# Nanobody substitutions against a RelE/ParE family toxin

The target was a type II toxin-antitoxin system RelE/ParE family toxin from Rhodospirillaceae.

Target sequence: MNVRWTRRAEADLTDQCDHIAKEDPALAARIGADIFATVEGLSDFPFRGRAGRVDGTRELVLAGLPWIAVYAVTDSTVIILRLLHGAQTYPGEEA

Starting nanobody, numbered sequentially along the chain: QVQLVESGGGLVQPGRSLRLSCAASGYTVSDNSMAWYRQAPGKQRELVASILSSGFIIYADSVKGRFTISRDNGKNTVYLQMNSLKPEDTAVYYCNVPFYGYWGQGTQVTVSS

Folding the sequences together gives this model.
């Protein structure tokens, strides 16, 4: 399968990497590389993540990191919808 | 619309260098993310390097310290400088725009004695 990123997901990645890079550029680069490697693995194992809180989505916890990739699987494409920090409230339900 | 043309591949001996180019049209490389991927026969496609829209750069661990991604906004082109090439770097290298999902046709890099 192919992996594609929405504009929102790309912005999430960029914002997170830039935020971390203010304090620790080497850590930001390592986290970015881990994210890319993990989501590319979804091309072979698209159902590796759990069923997402939003209907029609899945969530993959990024190992060792407080981040979740929210994605959807179509016939031929894995679409990365969001990259969320684990402390963020996921859309749809308030606490 | 968006076209990505890779060039610079070839057959080289281990330890040598190559520079790949990705010329873009219909897409401005400045302030936009670009990536290089590679795929060897029978293997999964993998990220090699990415330059994010902010200019932040990411490398796969397998190439860190040997490969350098850069862009020339005046030429609307992204480069991959590949130094200290190894046989395991043999693959088709693809330029990619993650946001649009566009891929070039790829350029073959073969590292062999």
């Amino acid at each position: 399968m192919n992996v594609r990123w929405t504009r929102r997901a790309e912005a999430d990645l960029t914002d997170q990497c830039d935020h971390i890079a203010k304090e620790d550029p080497a850590l930001a680069a390592r986290i970015g590389a881990d994210i890319f490697a993990t989501v590319e693995g979804l091309s072979d194992f698209p159902f590796r993540g759990r069923a997402g809180r939003v209907d029609g989505t899945r969530e993959l916890v990024l190992a060792g990191l407080p981040w979740i990739a929210v994605y959807a699987v179509t016939d031929s494409t894995v679409i990365i919808l969001r990259l969320l920090h684990g402390a963020q409230t996921y859309p749809g339900e308030e606490a | 619309q968006v076209q990505l043309v890779e060039s610079g591949g070839g057959l080289v001996q281990p330890g040598r260098s190559l520079r790949l180019s990705c010329a873009a049209s219909g897409y401005t490389v400045s302030d936009n993310s670009m990536a290089w991927y590679r795929q060897a026969p029978g293997k999964q496609r993998e990220l090699v390097a990415s330059i994010l829209s902010s200019g932040f750069i990411i490398y796969a661990d397998s190439v860190k310290g040997r490969f350098t991604i850069s862009r020339d906004n005046g030429k609307n082109t992204v480069y991959l400088q590949m130094n200290s090439l190894k046989p395991e770097d043999t693959a088709v290298y693809y330029c990619n725009v993650p946001f649009y999902g566009y891929w070039g046709q790829g350029t073959q890099v073969t590292v062999s004695s």

All structures and outcomes here were computed predictions, not laboratory measurements.

## F99W

The first candidate, F99W in the binder's CDR3, scored far below the starting sequence. F99 had packed against target T6, R7 and E10, whereas the variant could not be placed with confidence. The larger indole may not have fitted there.

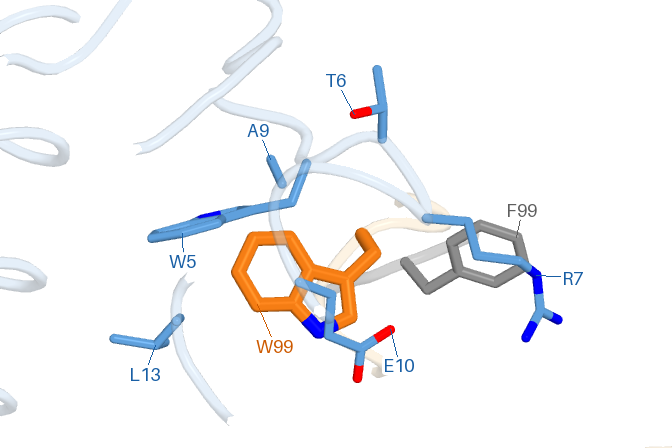
F99W overlaid on the parent's pose near target T6, R7 and E10, with the old side chain gray, the new one orange and target residues blue. Each close-up shows one of several predicted models, with close polar atoms joined by dashes; a bond that most other predictions lack is treated as absent in the text.

## I58F

I58F, in CDR2, scored below the parent sequence. The isoleucine had lain against target G32, A33 and F36, and no reliable pose emerged with phenylalanine. This helical surface may favor a compact aliphatic group over a rigid ring.

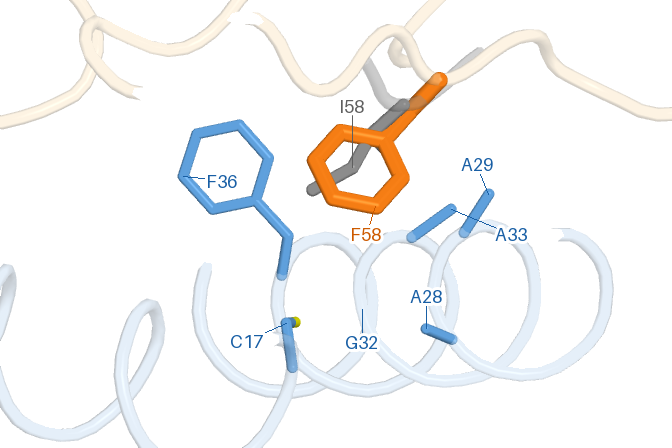
I58F beside target G32, A33 and F36.

## L52P

With L52P in CDR2, the candidate scored far below the parent. L52 had covered target L13, C17 and F36, and the variant's placement was uncertain. Proline probably removed hydrophobic reach and may also have distorted the loop.

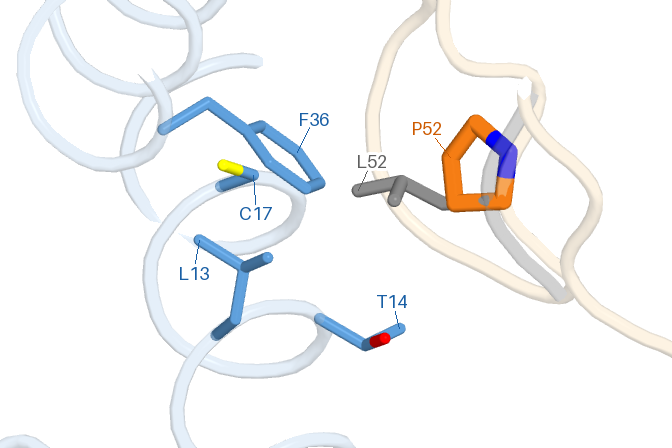
L52P overlaid on the parent's pose near target L13, C17 and F36.

## Y100E

The CDR3 substitution Y100E scored above the parent and was carried forward. Tyrosine had grazed target R4 and R7, while glutamate grazed only R4. These slight contacts explained little, although a negative charge plausibly suited the neighboring arginines.

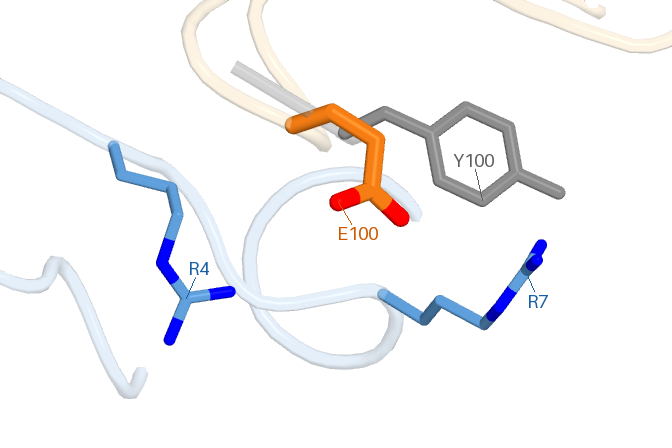
Y100E near target R4 and R7.

## S53L

Adding S53L in CDR2 gave a candidate that scored above the Y100E parent, and it too was kept. Serine had only brushed target T14; leucine packed against both T14 and E10, perhaps covering their nonpolar atoms. Binder G101 also gained a backbone hydrogen bond to target N2.

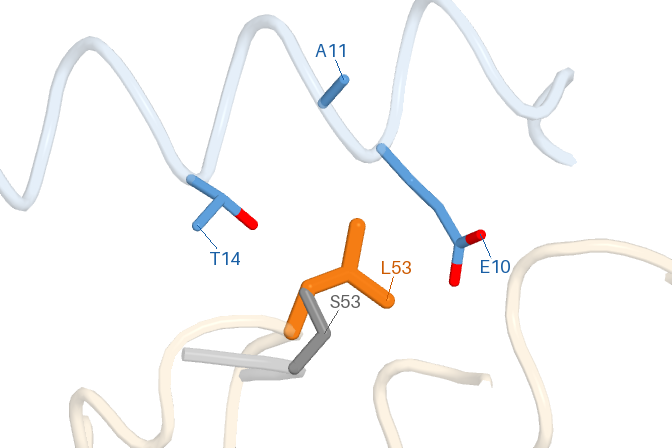
S53L beside target E10, A11 and T14.

## F56W

F56W, in CDR2, scored far below the parent sequence, now carrying Y100E and S53L. The phenyl ring had rested among target C17, A21, A28 and A29. Tryptophan yielded no dependable pose, suggesting that this nonpolar patch could not accommodate a larger ring.

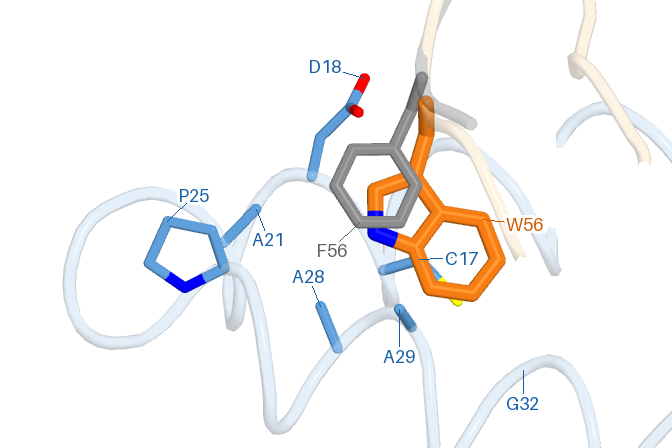
F56W among target C17, A21, A28 and A29.

## F56V

At the same position, F56V scored far below the parent as well. The model again could not settle on a complex. Valine was probably too short to span the patch from target C17 to A29, so the two candidates together suggested a requirement for phenylalanine's size and shape.

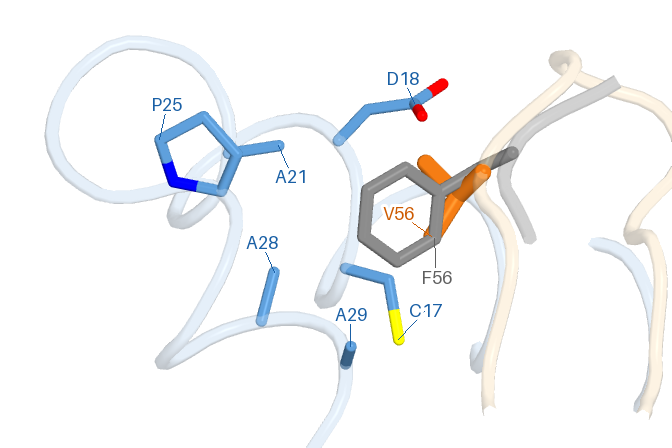
F56V near target C17, A21, A28 and A29.

## P98L

The candidate bearing P98L in CDR3 scored far below the parent. P98 had packed on target W5 and formed a backbone-to-backbone hydrogen bond with it; the leucine variant had no trustworthy pose. Proline's ring may have held the loop in shape for this strand contact.

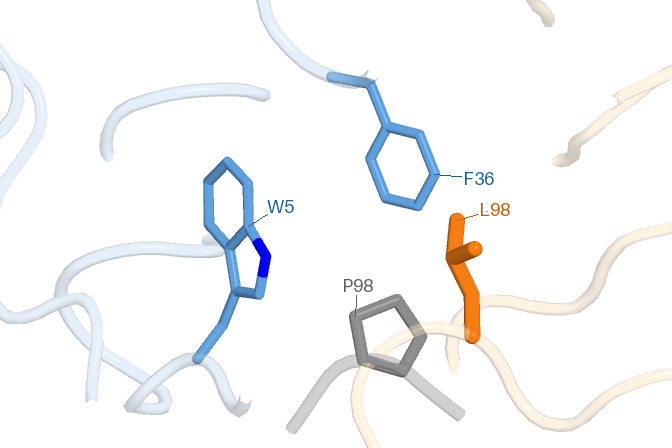
P98L near target W5 and F36.

## S54G

S54G, in CDR2, scored far below the parent. Serine had hydrogen-bonded to target D18, while glycine merely skimmed T14. Binder L52 and L53 both lost their packing on target T14, and the bond from binder G101 to target N2 disappeared. The hydroxyl may have anchored the loop, with glycine's flexibility compounding its loss.

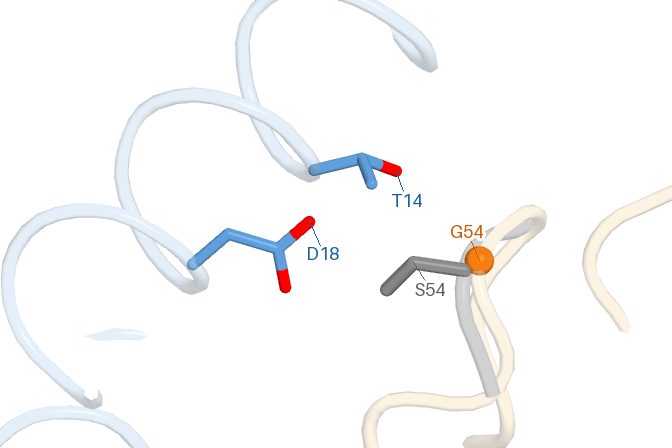
S54G near target T14 and D18.

## I57L and F99V

Together, I57L in CDR2 and F99V in CDR3 scored above the parent, and both were retained. Binder residue 57 remained in marginal contact with target A29. F99 had packed on target T6 and R7 in this parent, whereas valine packed on R7 and E10. The bond from binder G101 to target N2 was lost. A smaller residue 99 may have fitted better, consistent with F99W, but neither substitution was tested alone.

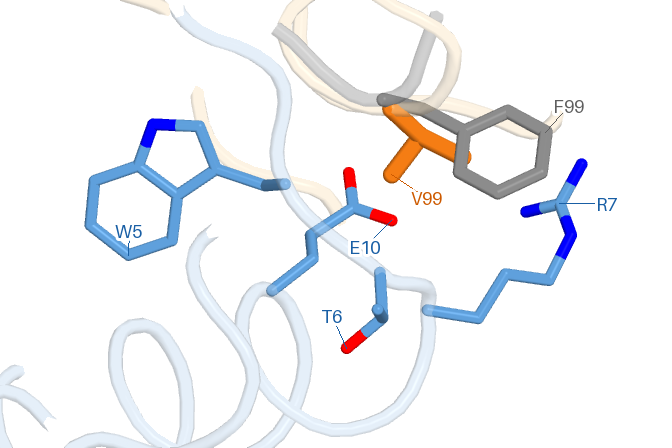
F99V beside target T6, R7 and E10.

## I58W and P98F

Pairing I58W in CDR2 with P98F in CDR3 produced a candidate that scored far below the new four-substitution parent. Isoleucine had contacted target G32, A33 and F36, and proline had engaged target W5, but the variant gave no convincing pose. Both positions had already fared poorly with larger residues, so either could have been responsible.

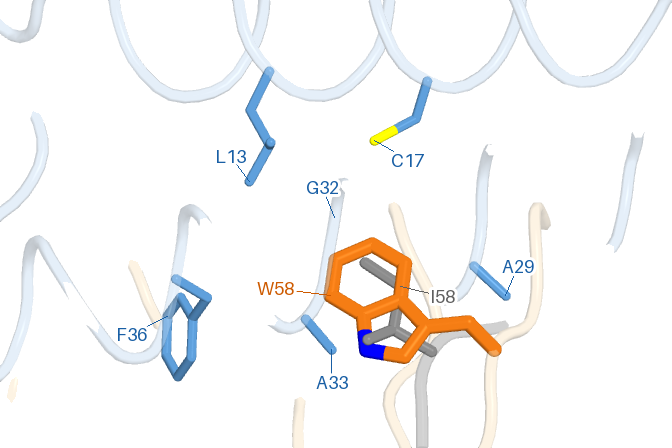
I58W near target G32, A33 and F36.

## L53I and G101F

L53I in CDR2, combined with G101F in CDR3, scored below the parent. L53 only lightly touched target E10 and T14 in this parent, and isoleucine packed on E10. Residue 101 traded faint contacts with target V3 and R4 for one with T77. Binder Q44 gained a hydrogen bond to the backbone of target E40, but binder L52 stopped packing on target F36. That loss may have outweighed the gains, though it could not be assigned to either substitution.

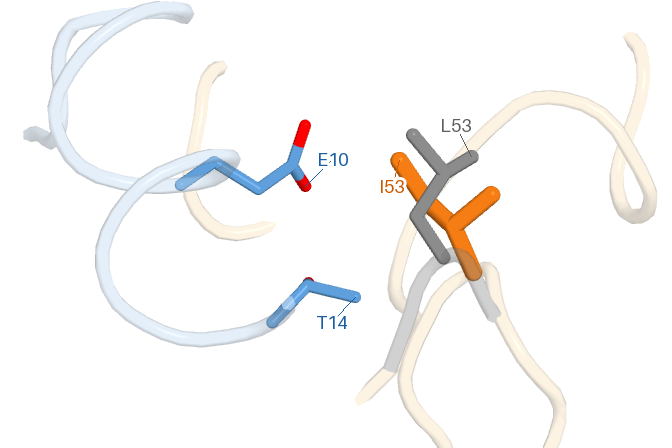
L53I beside target E10 and T14.

## P98N

On its own, P98N in CDR3 scored below the parent. Asparagine preserved the backbone bond and packing with target W5, and added packing and a hydrogen bond with target E10. Binder V99 gained a backbone hydrogen bond to target R4. The contacts did not explain the decline, which may have reflected the loss of proline's rigidity.

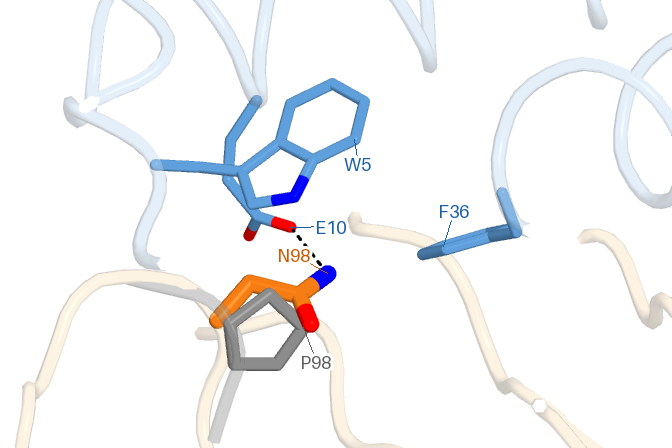
P98N near target W5, E10 and F36.

## S33E

The CDR1 substitution S33E scored far below the parent. S33 had packed against target E10 and hydrogen-bonded to it through both backbone and side chain. With glutamate, the binding arrangement was unresolved; a longer, acidic side chain would probably have crowded and repelled the target's carboxylate.

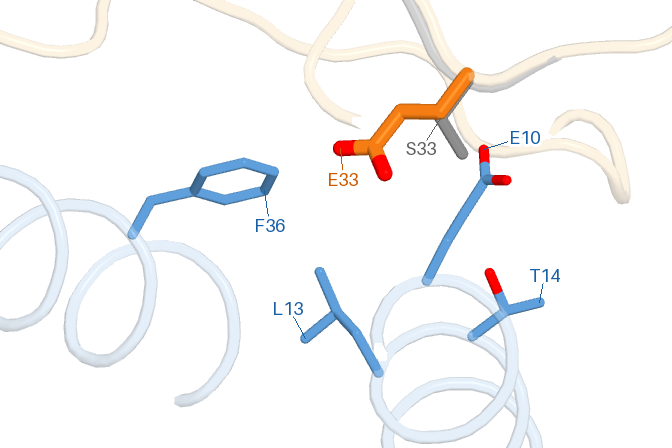
S33E overlaid on the parent's pose near target E10, L13, T14 and F36.

## S50L and P98A

A candidate with S50L in CDR2 and P98A in CDR3 scored far below the parent. Residue 50 still packed on target F36, alanine kept both interactions with target W5, and binder V99 gained a backbone bond to target R4. However, binder L52 and I58 both lost their packing on target F36. The added leucine may have displaced them, but its effect could not be separated from removal of the proline.

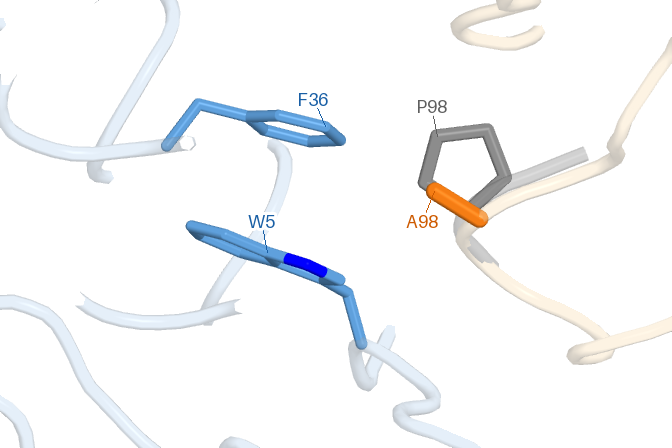
P98A near target W5 and F36.

## P98K

P98K, in CDR3, scored far below the parent. Lysine maintained the backbone bond and packing with target W5 and also reached target F36, so lost contacts were not the explanation. Greater loop flexibility, or a charge placed between aromatic residues, may have been costly.

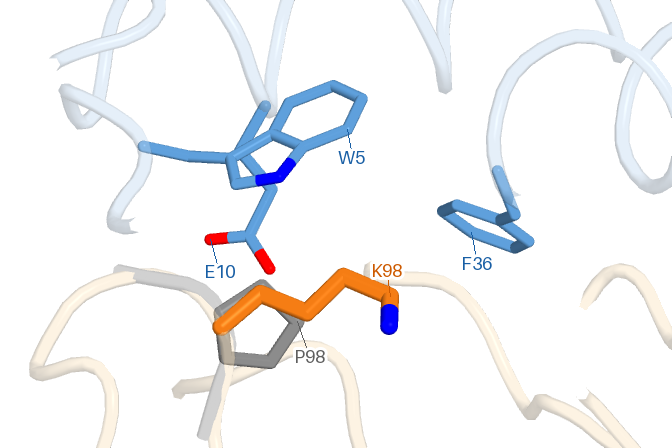
P98K near target W5, E10 and F36.

## Final design and target preferences

The best design carried S53L, I57L, F99V and Y100E. It scored far above the starting sequence, and its interface was predicted with moderate confidence.

Final sequence: QVQLVESGGGLVQPGRSLRLSCAASGYTVSDNSMAWYRQAPGKQRELVASILLSGFLIYADSVKGRFTISRDNGKNTVYLQMNSLKPEDTAVYYCNVPVEGYWGQGTQVTVSS

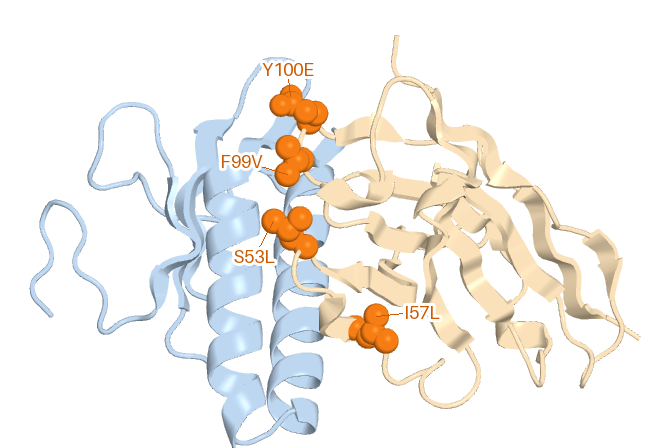
The final complex, with the target pale blue, the binder pale orange and side chains differing from the start shown as orange spheres.

The predictions favored a closely fitted hydrophobic center on the target's helices. Binder L52 covered target L13, T14, C17 and F36; binder F56 spanned target C17, A21, A28 and A29; and binder I58 lay on target G32, A33 and F36. Binder L47 and S50 also packed on target F36. Leucine outscored serine at binder position 53, although its packing varied between models.

Polar partners surrounded this center. Small hydroxyl residues were favored at binder S33 and S54, facing target E10 and D18, respectively. In CDR3, the predictions favored P98 against target W5 and an acidic residue at 100, which formed a salt bridge with target R4 in the final model. Binder V99 packed on target R7 and E10, but its benefit was seen only alongside I57L. Binder N32 hydrogen-bonded to target R7, while framework Y37 and R45 met target E40 and framework Q44 met target D44; these positions were not varied.

The predictions argued against larger aromatics at binder positions 56, 58 and 99, valine at 56, proline at 52, glycine at 54, an acid at 33 and every tested replacement of P98. Additional contacts did not by themselves improve a design, and both candidates in which binder L52 lost its packing on target F36 scored below their parent.